The target is a carrier domain-containing protein, possibly just one domain of it.

Target sequence: MTAPLPDALDDLVLRHVAAALGIAPADVDPTGDLAGLGLGSVQVLALLGDLEDALGVDLDPEAVVDNPTPRALAEHLRSVVDVPGTAA

Starting antibody Fv, numbered sequentially along each chain: VH: QVQLVQSGAEVKKPGASVKVSCKASGYTFIDGALHWVRQAPGQGLEWMGRIVTVVGLAKYAPRLQDRVTMTRDTSTSTVYMELSSLRSEDTAVYYCARLAKRPKTDDYWGQGTTVTVSS VL: DVVMTQSPLSLPVTLGQPASISCKSSQSLVSSAGKTRLNWFQQRPGQSPRRLIYEASNRASGVPDRFSGSGSGTDFTLKISRVEAEDVGVYYCMQSLNGTATFGQGTRLEIK

Predicted complex (target, then binder):
């Protein structure tokens, strides 16, 4: 099993944050607090829904509280999606 | 508009393998997991598994996990489902589908691929 | 693994009368975010499945209000308040926890 590409989940999160903010992904500070970047609570919930759809997982809104930057959220998502389907 | 276009019908003998492709267009391929669902003649829907296209990780139905493999190719926006050790009970229409959890986007289904397993 | 059980499997209904379909799951369908991941699909003859209900009780876009879903945890119901001829088909409940999509056996609705 190969490790996931290091940037794939970072890029996913940055693209969706950028879309919510109406800016280019390159302009998103990956270490900036999501609320500080200008996302309100409604936009954060929409962001989580978009990530759930993209990744096929269920996400707790508390994940954003615990991982409040795009980079931290992407690292959290890496741990969530890196779980194998079912045991053999 | 979103399209999922699947490879053509297959006729196989018991014990063989089949690999069905599903080419996605009309959306950003890595933004959506893709599911595989099959339906035997006159029977209900059976979920086979899904692949998270951004990372290529799959989760399979326990009944099938020993025989099914799902992969993707981001350069062609295509997912593949391979089912090995075919039996007559595997005769079905195989669908790929994008199944949203919310009404933000509709569900999208491929046209289906008929796989017939006969001796 | 989540097992989804529907009843009845065959449902003949008089046109204009109500119909009710039960779905039970082997485990709770409530996600860590508190959302109930139970869906209802309709498959008309010769067609792909169509989502009617998501999150147990929310109608999908374009679904008539004669369709309603209810239930919580492990026990769910789809109701059609007045069955129309176009409602003929097979109805499936489906759990969607953690990216899985387990279907019930299906309920065939027919006009008698």
């Amino acid at each position: 099993m190969t490790a996931p590409l290091p940037d794939a989940l970072d890029d996913l999160v940055l693209r969706h944050v950028a879309a919510a903010l109406g800016i280019a992904p390159a302009d998103v500070d990956p270490t900036g607090d999501l609320a500080g970047l200008g996302l309100g609570s409604v936009q954060v919930l929409a962001l989580l829904g978009d990530l759930e759809d993209a990744l096929g997982v269920d996400l707790d809104p508390e994940a954003v509280v615990d991982n409040p930057t795009p980079r931290a959220l992407a690292e959290h998502l890496r741990s969530v999606v890196d779980v194998p389907g079912t045991a053999a | 508009q979103v399209q999922l276009v699947q490879s053509g019908a297959e006729v196989k003998k018991p014990g063989a393998s089949v690999k069905v492709s599903c080419k996605a267009s009309g959306y950003t391929f890595i933004d959506g997991a893709l599911h595989w669902v099959r339906q035997a003649p006159g029977q209900g829907l059976e979920w086979m598994g899904r692949i998270v296209t951004v990372v290529g990780l799959a989760k399979y139905a326990p009944r099938l996990q020993d025989r099914v493999t799902m992969t993707r190719d981001t350069s062609t926006s295509t997912v593949y489902m391979e089912l090995s050790s075919l039996r007559s009970e595997d005769t079905a229409v195989y669908y790929c589908a994008r199944l949203a959890k919310r009404p933000k986007t509709d569900d999208y289904w491929g046209q289906g691929t008929t796989v017939t397993v006969s001796s | 693994d989540v097992v989804m059980t529907q009843s009845p499997l065959s449902l003949p209904v008089t046109l204009g009368q109500p119909a009710s379909i039960s779905c039970k799951s082997s485990q709770s369908l409530v996600s860590s975010a508190g959302k109930t991941r139970l869906n209802w699909f309709q498959q008309r003859p010769g067609q792909s499945p169509r989502r009617l209900i998501y999150e147990a009780s929310n109608r999908a876009s374009g679904v008539p209000d004669r369709f309603s879903g209810s239930g919580s945890g492990t026990d769910f119901t789809l109701k059609i308040s007045r069955v129309e001829a176009e409602d003929v088909g097979v109805y499936y409940c489906m759990q969607s926890l953690n990216g899985t999509a387990t279907f019930g056996q299906g309920t065939r609705l027919e006009i008698k």

All structures and effects on binding described here are inferred from computation rather than measured.

## Round 1: VH K104R

Q: Would VH K104R be preferred over the starting design for engaging the target?

A: No; neither is predicted to bind better. In CDR-H3, VH Lys104 forms a salt bridge with target Asp50. Arginine keeps the charge but finds no lasting contact, which suggests that this bridge contributes little. The starting design remains the incumbent, the best so far.

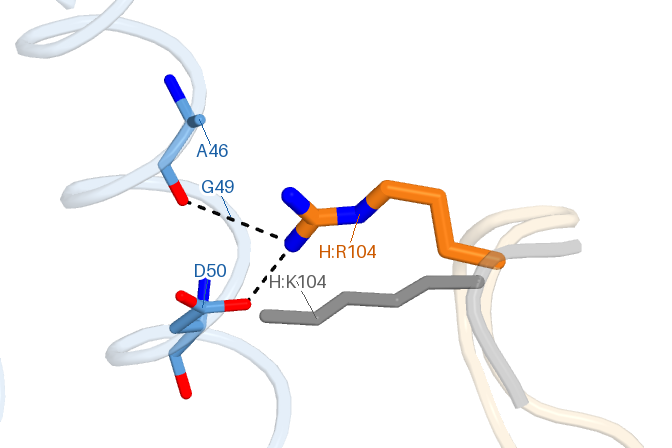
VH K104R, with the old side chain in gray, the new one in orange, and target Ala46, Gly49 and Asp50 in blue. Dashes in these pictures mark polar contacts in a single prediction; the text counts only contacts that most of the models share.

## Round 2: VH D31H

Q: Does VH D31H improve predicted binding to the target?

A: No, it makes predicted binding worse. VH Asp31, in CDR-H1, forms a salt bridge with target Arg15 and a hydrogen bond to target His16. Histidine lacks the negative charge that suits this patch, and the variant cannot be placed reliably on the target. Aspartate stays.

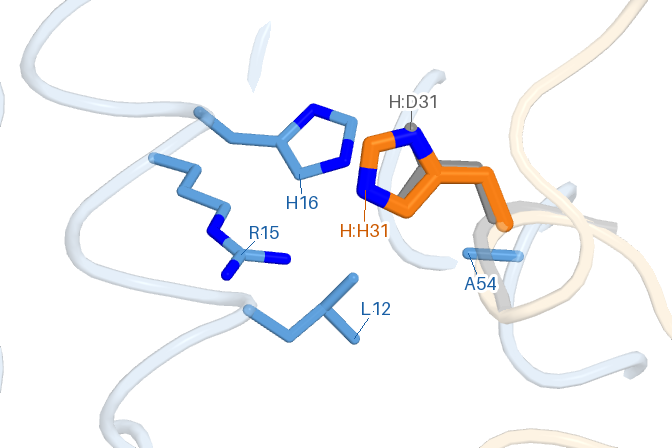
VH D31H beside target Leu12, Arg15, His16 and Ala54.

## Round 3: VH V55I

Q: Is the interaction with the target likely to be reinforced by VH V55I?

A: No, it is predicted to stay as it is. VH Val55, in CDR-H2, rests against target Leu9. Isoleucine keeps that hydrophobic contact and also reaches target Val81, but the extra reach brings no evident benefit, so valine is retained.

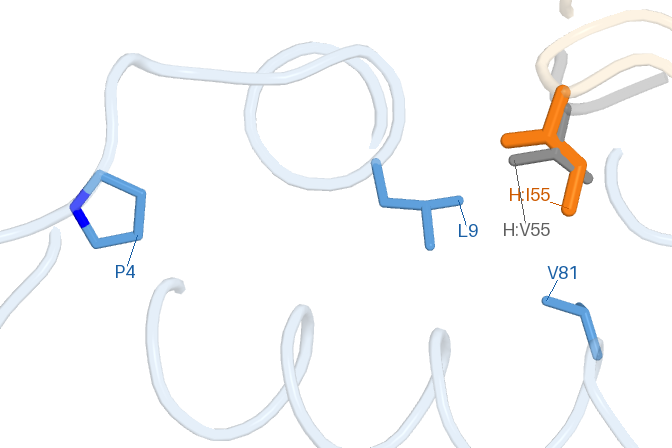
VH V55I with target Pro4, Leu9 and Val81.

## Round 4: VH R102S

Q: Which bin does VH R102S belong in: stronger binder, weaker binder or no change?

A: Stronger binder, by prediction. VH Arg102, in CDR-H3, lies against target Gly49 and forms salt bridges with target Asp50 and Asp53. Serine gives up both bridges, keeps the glycine contact and makes a backbone hydrogen bond to target Asp53.

Next door, VH Lys101 gains packing against target Glu52, Gly56 and Val57. A smaller side chain may let the loop settle closer, outweighing the lost charge pairs. This variant becomes the incumbent.

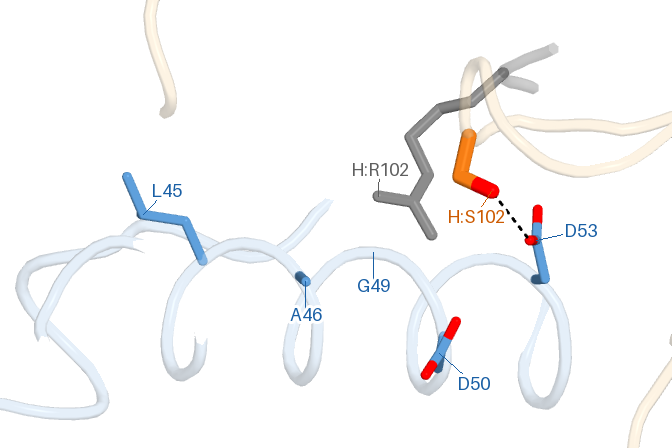
VH R102S facing target Gly49, Asp50 and Asp53.

## Round 5: VH D31S

Q: Is predicted binding lower or higher after VH D31S?

A: Much lower. Serine can form hydrogen bonds, but it is short and neutral, a poor substitute for the carboxylate that engages target Arg15 and His16. The modelled complex is too uncertain to assign new contacts, and the replacement is dropped.

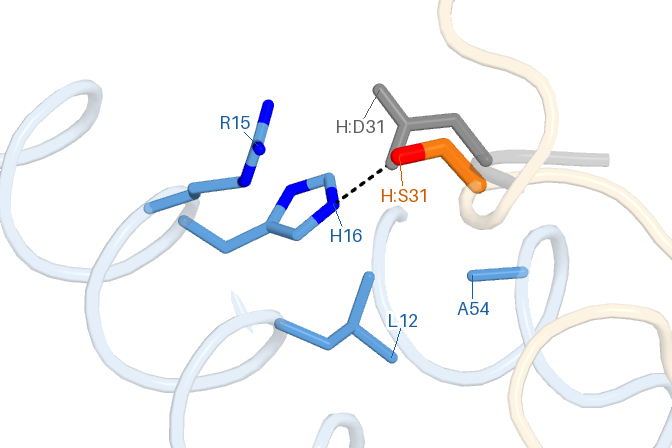
VH D31S with target Leu12, Arg15, His16 and Ala54.

## Round 6: VL S32G

Q: Would VL S32G be preferred over the incumbent for engaging the target?

A: No, the incumbent is predicted to bind better. VL Ser32, in CDR-L1, only grazes target Asp60, and glycine does the same. Glycine can loosen a loop, but the contacts themselves do not explain the decline.

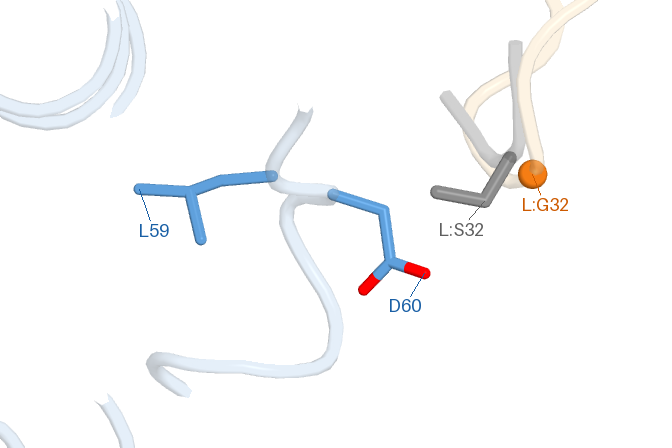
VL S32G near target Leu59 and Asp60.

## Round 7: VH D31Q

Q: Does VH D31Q improve modelled binding?

A: No, it makes modelled binding far worse. Glutamine offers a longer, neutral amide where aspartate paired with target Arg15 and His16, and again no dependable binding arrangement emerges. Histidine, serine and glutamine all remove the negative charge, a plausible common cause of their losses. Aspartate stays.

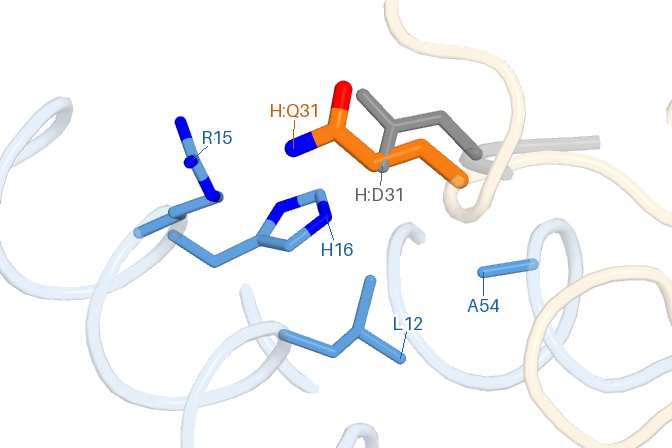
VH D31Q alongside target Leu12, Arg15, His16 and Ala54.

## Round 8: VL A33V

Q: Is VL A33V likely to reinforce the interaction?

A: No, it is predicted to undermine it. VL Ala33, in CDR-L1, lightly brushes target Leu59 and Pro61, whereas valine presses against target Asp60. A branched hydrophobic group may be a poor neighbor for a carboxylate that prefers water. The incumbent keeps alanine.

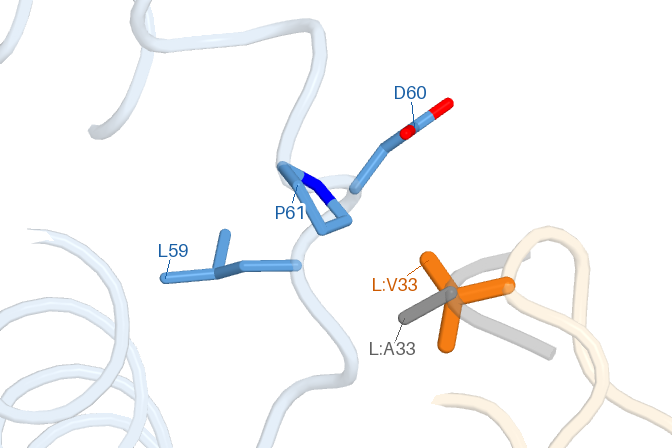
VL A33V with target Leu59, Asp60 and Pro61.

## Round 9: VL S32N

Q: Does VL S32N sort as a stronger binder, a weaker binder or no change?

A: A weaker binder in the prediction, so serine stays. Asparagine, like serine, hardly meets target Asp60. Elsewhere, the backbone hydrogen bond between VL Gly99 and target Gly56 disappears. That suggests a shift in how VL sits, though it need not be the cause.

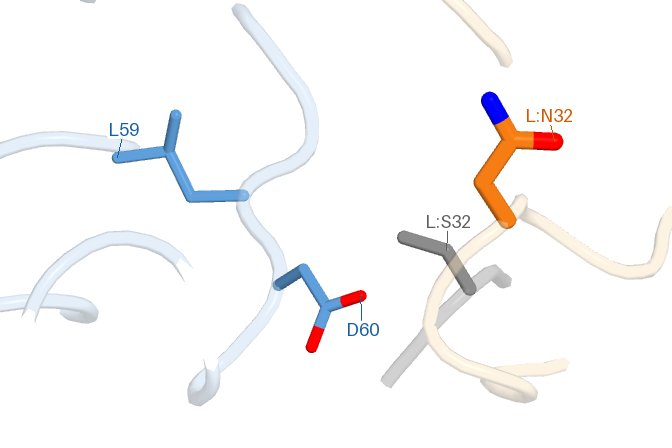
VL S32N beside target Leu59 and Asp60.

## Round 10: VL G99F

Q: Is computed binding lower or higher after VL G99F?

A: Lower. VL Gly99, in CDR-L3, hydrogen-bonds backbone to backbone with target Gly56. Phenylalanine only skims target Gly56 and Val57, although VL Asn98 gains a hydrogen bond to the backbone of target Asp58. The loop may need glycine's small size or conformational freedom, and the incumbent stands.

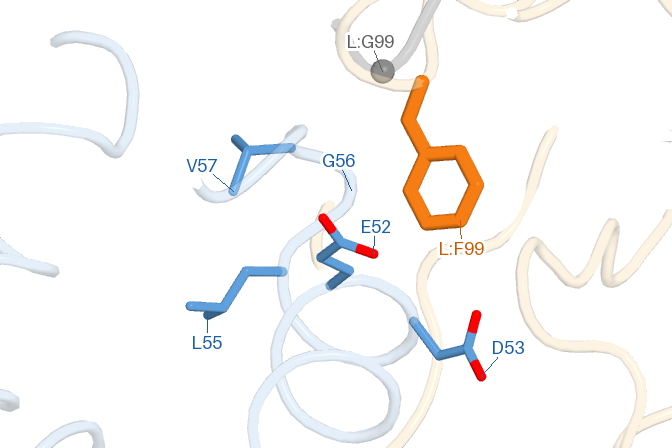
VL G99F with target Leu55, Gly56 and Val57.

## Round 11: VH T105Y

Q: Would the VH T105Y variant be preferred over the incumbent?

A: No; neither is expected to bind better. VH Thr105, in CDR-H3, hydrogen-bonds to target Asp53. The longer tyrosine bonds to target Asp50 instead and packs against both aspartates. It looks like an even trade, and threonine is retained.

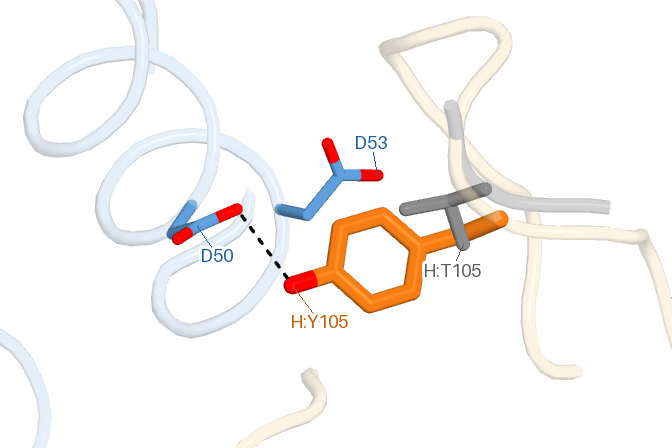
VH T105Y with target Asp50 and Asp53.

## Round 12: VL S96D

Q: Does VL S96D improve predicted binding to the target?

A: Yes, by a large margin. In CDR-L3, both serine and aspartate make only glancing contact with target Asp58. VL Arg37 loses its salt bridge with target Glu52, and VL Gly99 loses its backbone hydrogen bond to target Gly56.

These contacts do not account for the gain. The new charge might act indirectly, by organizing the antibody's own loops, but that is conjecture. The incumbent now carries VH R102S and VL S96D.

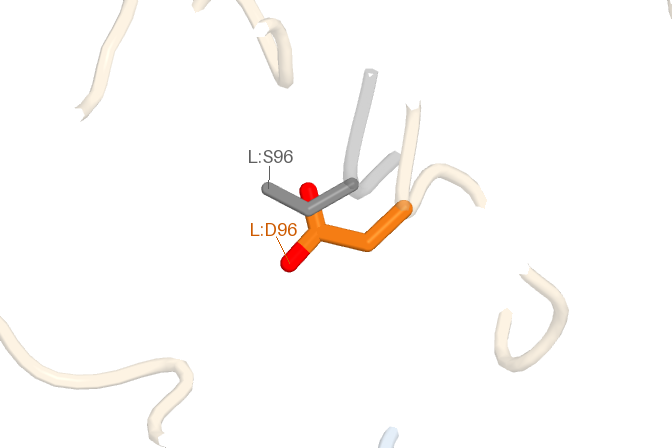
VL S96D, with no target residue near enough to be shown.

## Round 13: VH T105Y with VL Asp96

Q: Is VH T105Y likely to reinforce the interaction in the new incumbent?

A: No, here it is predicted to undermine it. Tyrosine again trades threonine's hydrogen bond to target Asp53 for one to target Asp50, and packs against both. VH Arg98 gains a salt bridge with target Asp53, but backbone hydrogen bonds are lost from VH Asp31 to target Ala54, and from VH Ala33 and VH Ser102 to target Asp53.

The ring seems to disturb this incumbent's close fit, so a replacement that is neutral in one background can be costly in another. Threonine stays.

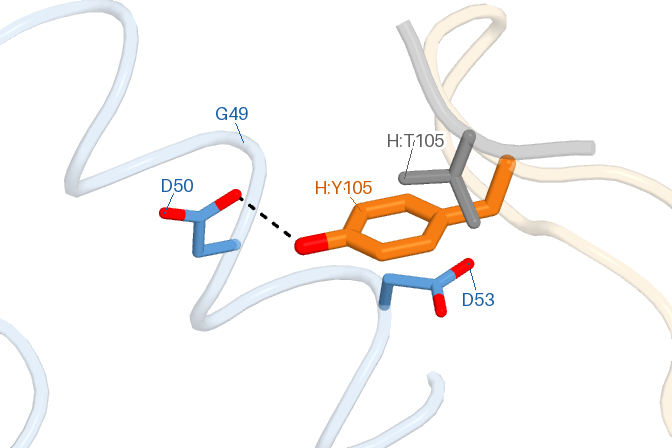
VH T105Y near target Gly49, Asp50 and Asp53.

## Round 14: VH S102F

Q: Where does VH S102F fall: stronger binder, weaker binder or no change?

A: A far weaker binder, as modelled. Phenylalanine keeps serine's contact with target Gly49 and its backbone hydrogen bond to target Asp53, and also reaches target Ala46. The contacts alone leave the drop unexplained, but serine now outranks both arginine and phenylalanine, suggesting that bulk is unwelcome here. Serine is kept.

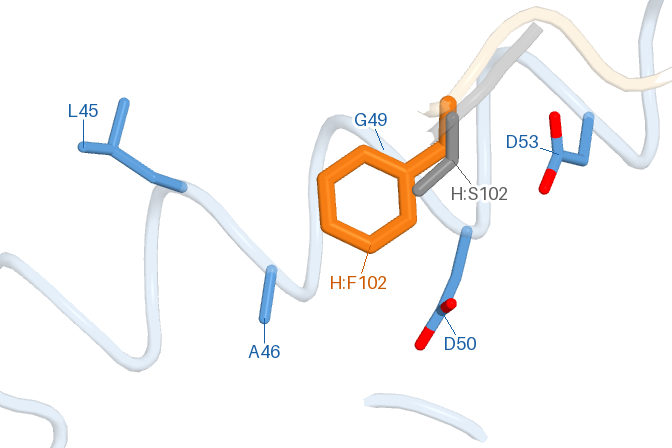
VH S102F facing target Ala46, Gly49 and Asp53.

## Round 15: VH A100V

Q: Is expected binding lower or higher after VH A100V?

A: Far lower. VH Ala100, in CDR-H3, scarcely reaches target Asp53, while valine packs against it. VL Arg37 regains its salt bridge with target Glu52, but VH Asp31 loses its backbone bond to target Ala54, and VH Lys101 and VH Ser102 come away from target Gly56 and Gly49, respectively. The added methyl groups may act as a wedge. Alanine stays.

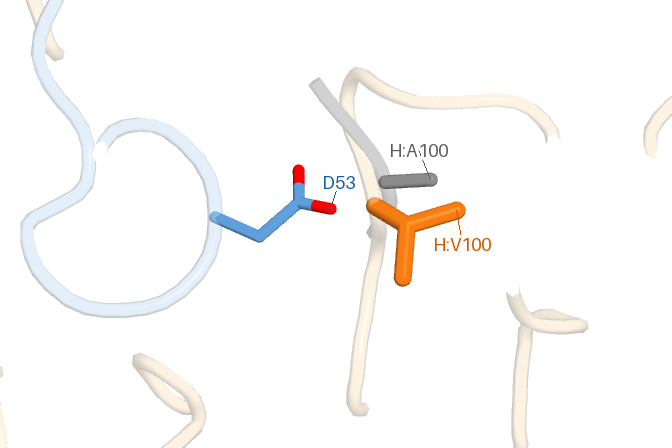
VH A100V next to target Asp53.

## Round 16: VH G32F

Q: Would VH G32F be preferred over the incumbent for engaging the target?

A: Yes, it is predicted to bind better. VH Gly32, in CDR-H1, has only marginal contact with target Asp53 and Ala54. Phenylalanine lies against target Asp53 with no contacts lost elsewhere, so the ring probably fills available space beside the target helix. The replacement joins the incumbent.

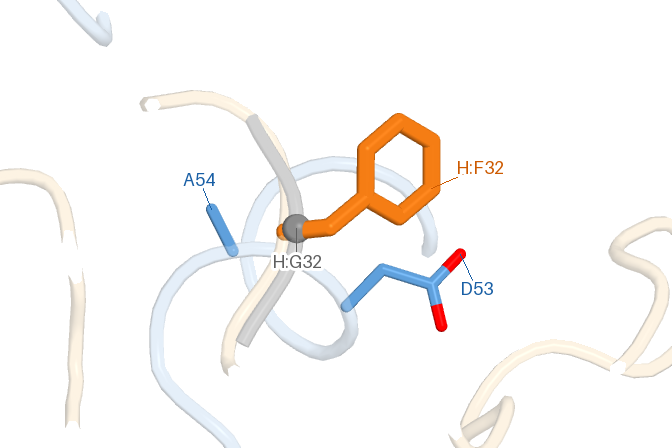
VH G32F with target Asp53 and Ala54.

## Round 17: VL S32A

Q: Does VL S32A improve computed binding?

A: No, it is roughly neutral, and serine is retained. Both side chains just graze target Asp60, and the hydroxyl appears dispensable. Since glycine and asparagine fare worse in an earlier incumbent, this position may prefer a small side chain to either none or a larger one.

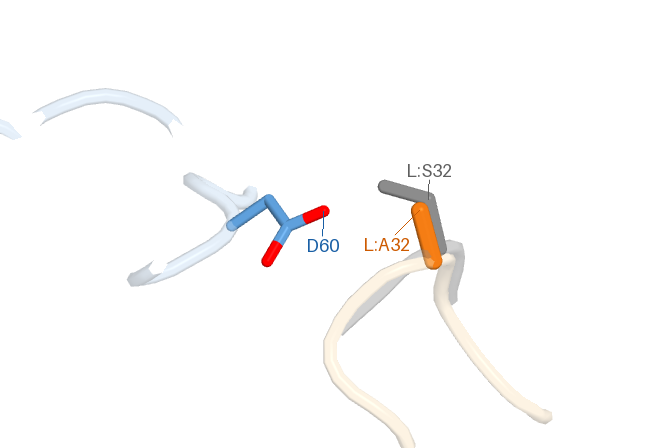
VL S32A beside target Asp60.

## What this target wants

The best design of the series carries VH G32F/R102S and VL S96D, and it is predicted to bind far better than the start, with a confidently modelled interface.

Final sequence: VH: QVQLVQSGAEVKKPGASVKVSCKASGYTFIDFALHWVRQAPGQGLEWMGRIVTVVGLAKYAPRLQDRVTMTRDTSTSTVYMELSSLRSEDTAVYYCARLAKSPKTDDYWGQGTTVTVSS VL: DVVMTQSPLSLPVTLGQPASISCKSSQSLVSSAGKTRLNWFQQRPGQSPRRLIYEASNRASGVPDRFSGSGSGTDFTLKISRVEAEDVGVYYCMQDLNGTATFGQGTRLEIK

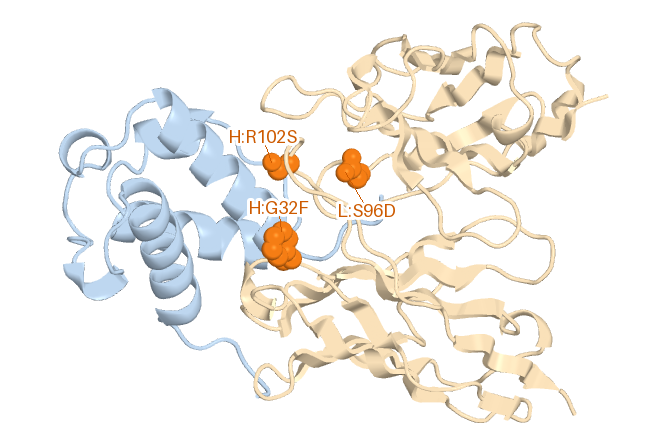
The final complex, with the target in pale blue, the binder in pale orange, and the side chains of VH G32F/R102S and VL S96D as orange spheres.

The predictions favor a close fit around target Asp53 and Ala54, held by backbone hydrogen bonds from VH Asp31, Ala33, Lys101 and Ser102 and supported by VH Phe32 and Thr105. Charge is matched on either side: VH Asp31 meets target Arg15 and His16, while VH Lys101 and VL Arg37 pair with target Asp58, which VL Ser31 and Asn98 also contact. Aliphatic side chains at VH 52, 54, 55 and 57 cover the hydrophobic patch formed by target Pro4, Ala8, Leu9, Leu12, Leu55 and Val81.

Among the variants tried, the predictions favor aspartate at VH 31 and VL 96, an aromatic ring at VH 32, small residues at VH 100, VH 102 and VL 33, serine or alanine at VL 32, and glycine at VL 99. They argue against removing the charge at VH 31, and against adding bulk where CDR-H3 meets the target helix, even when the larger side chain makes extra contacts.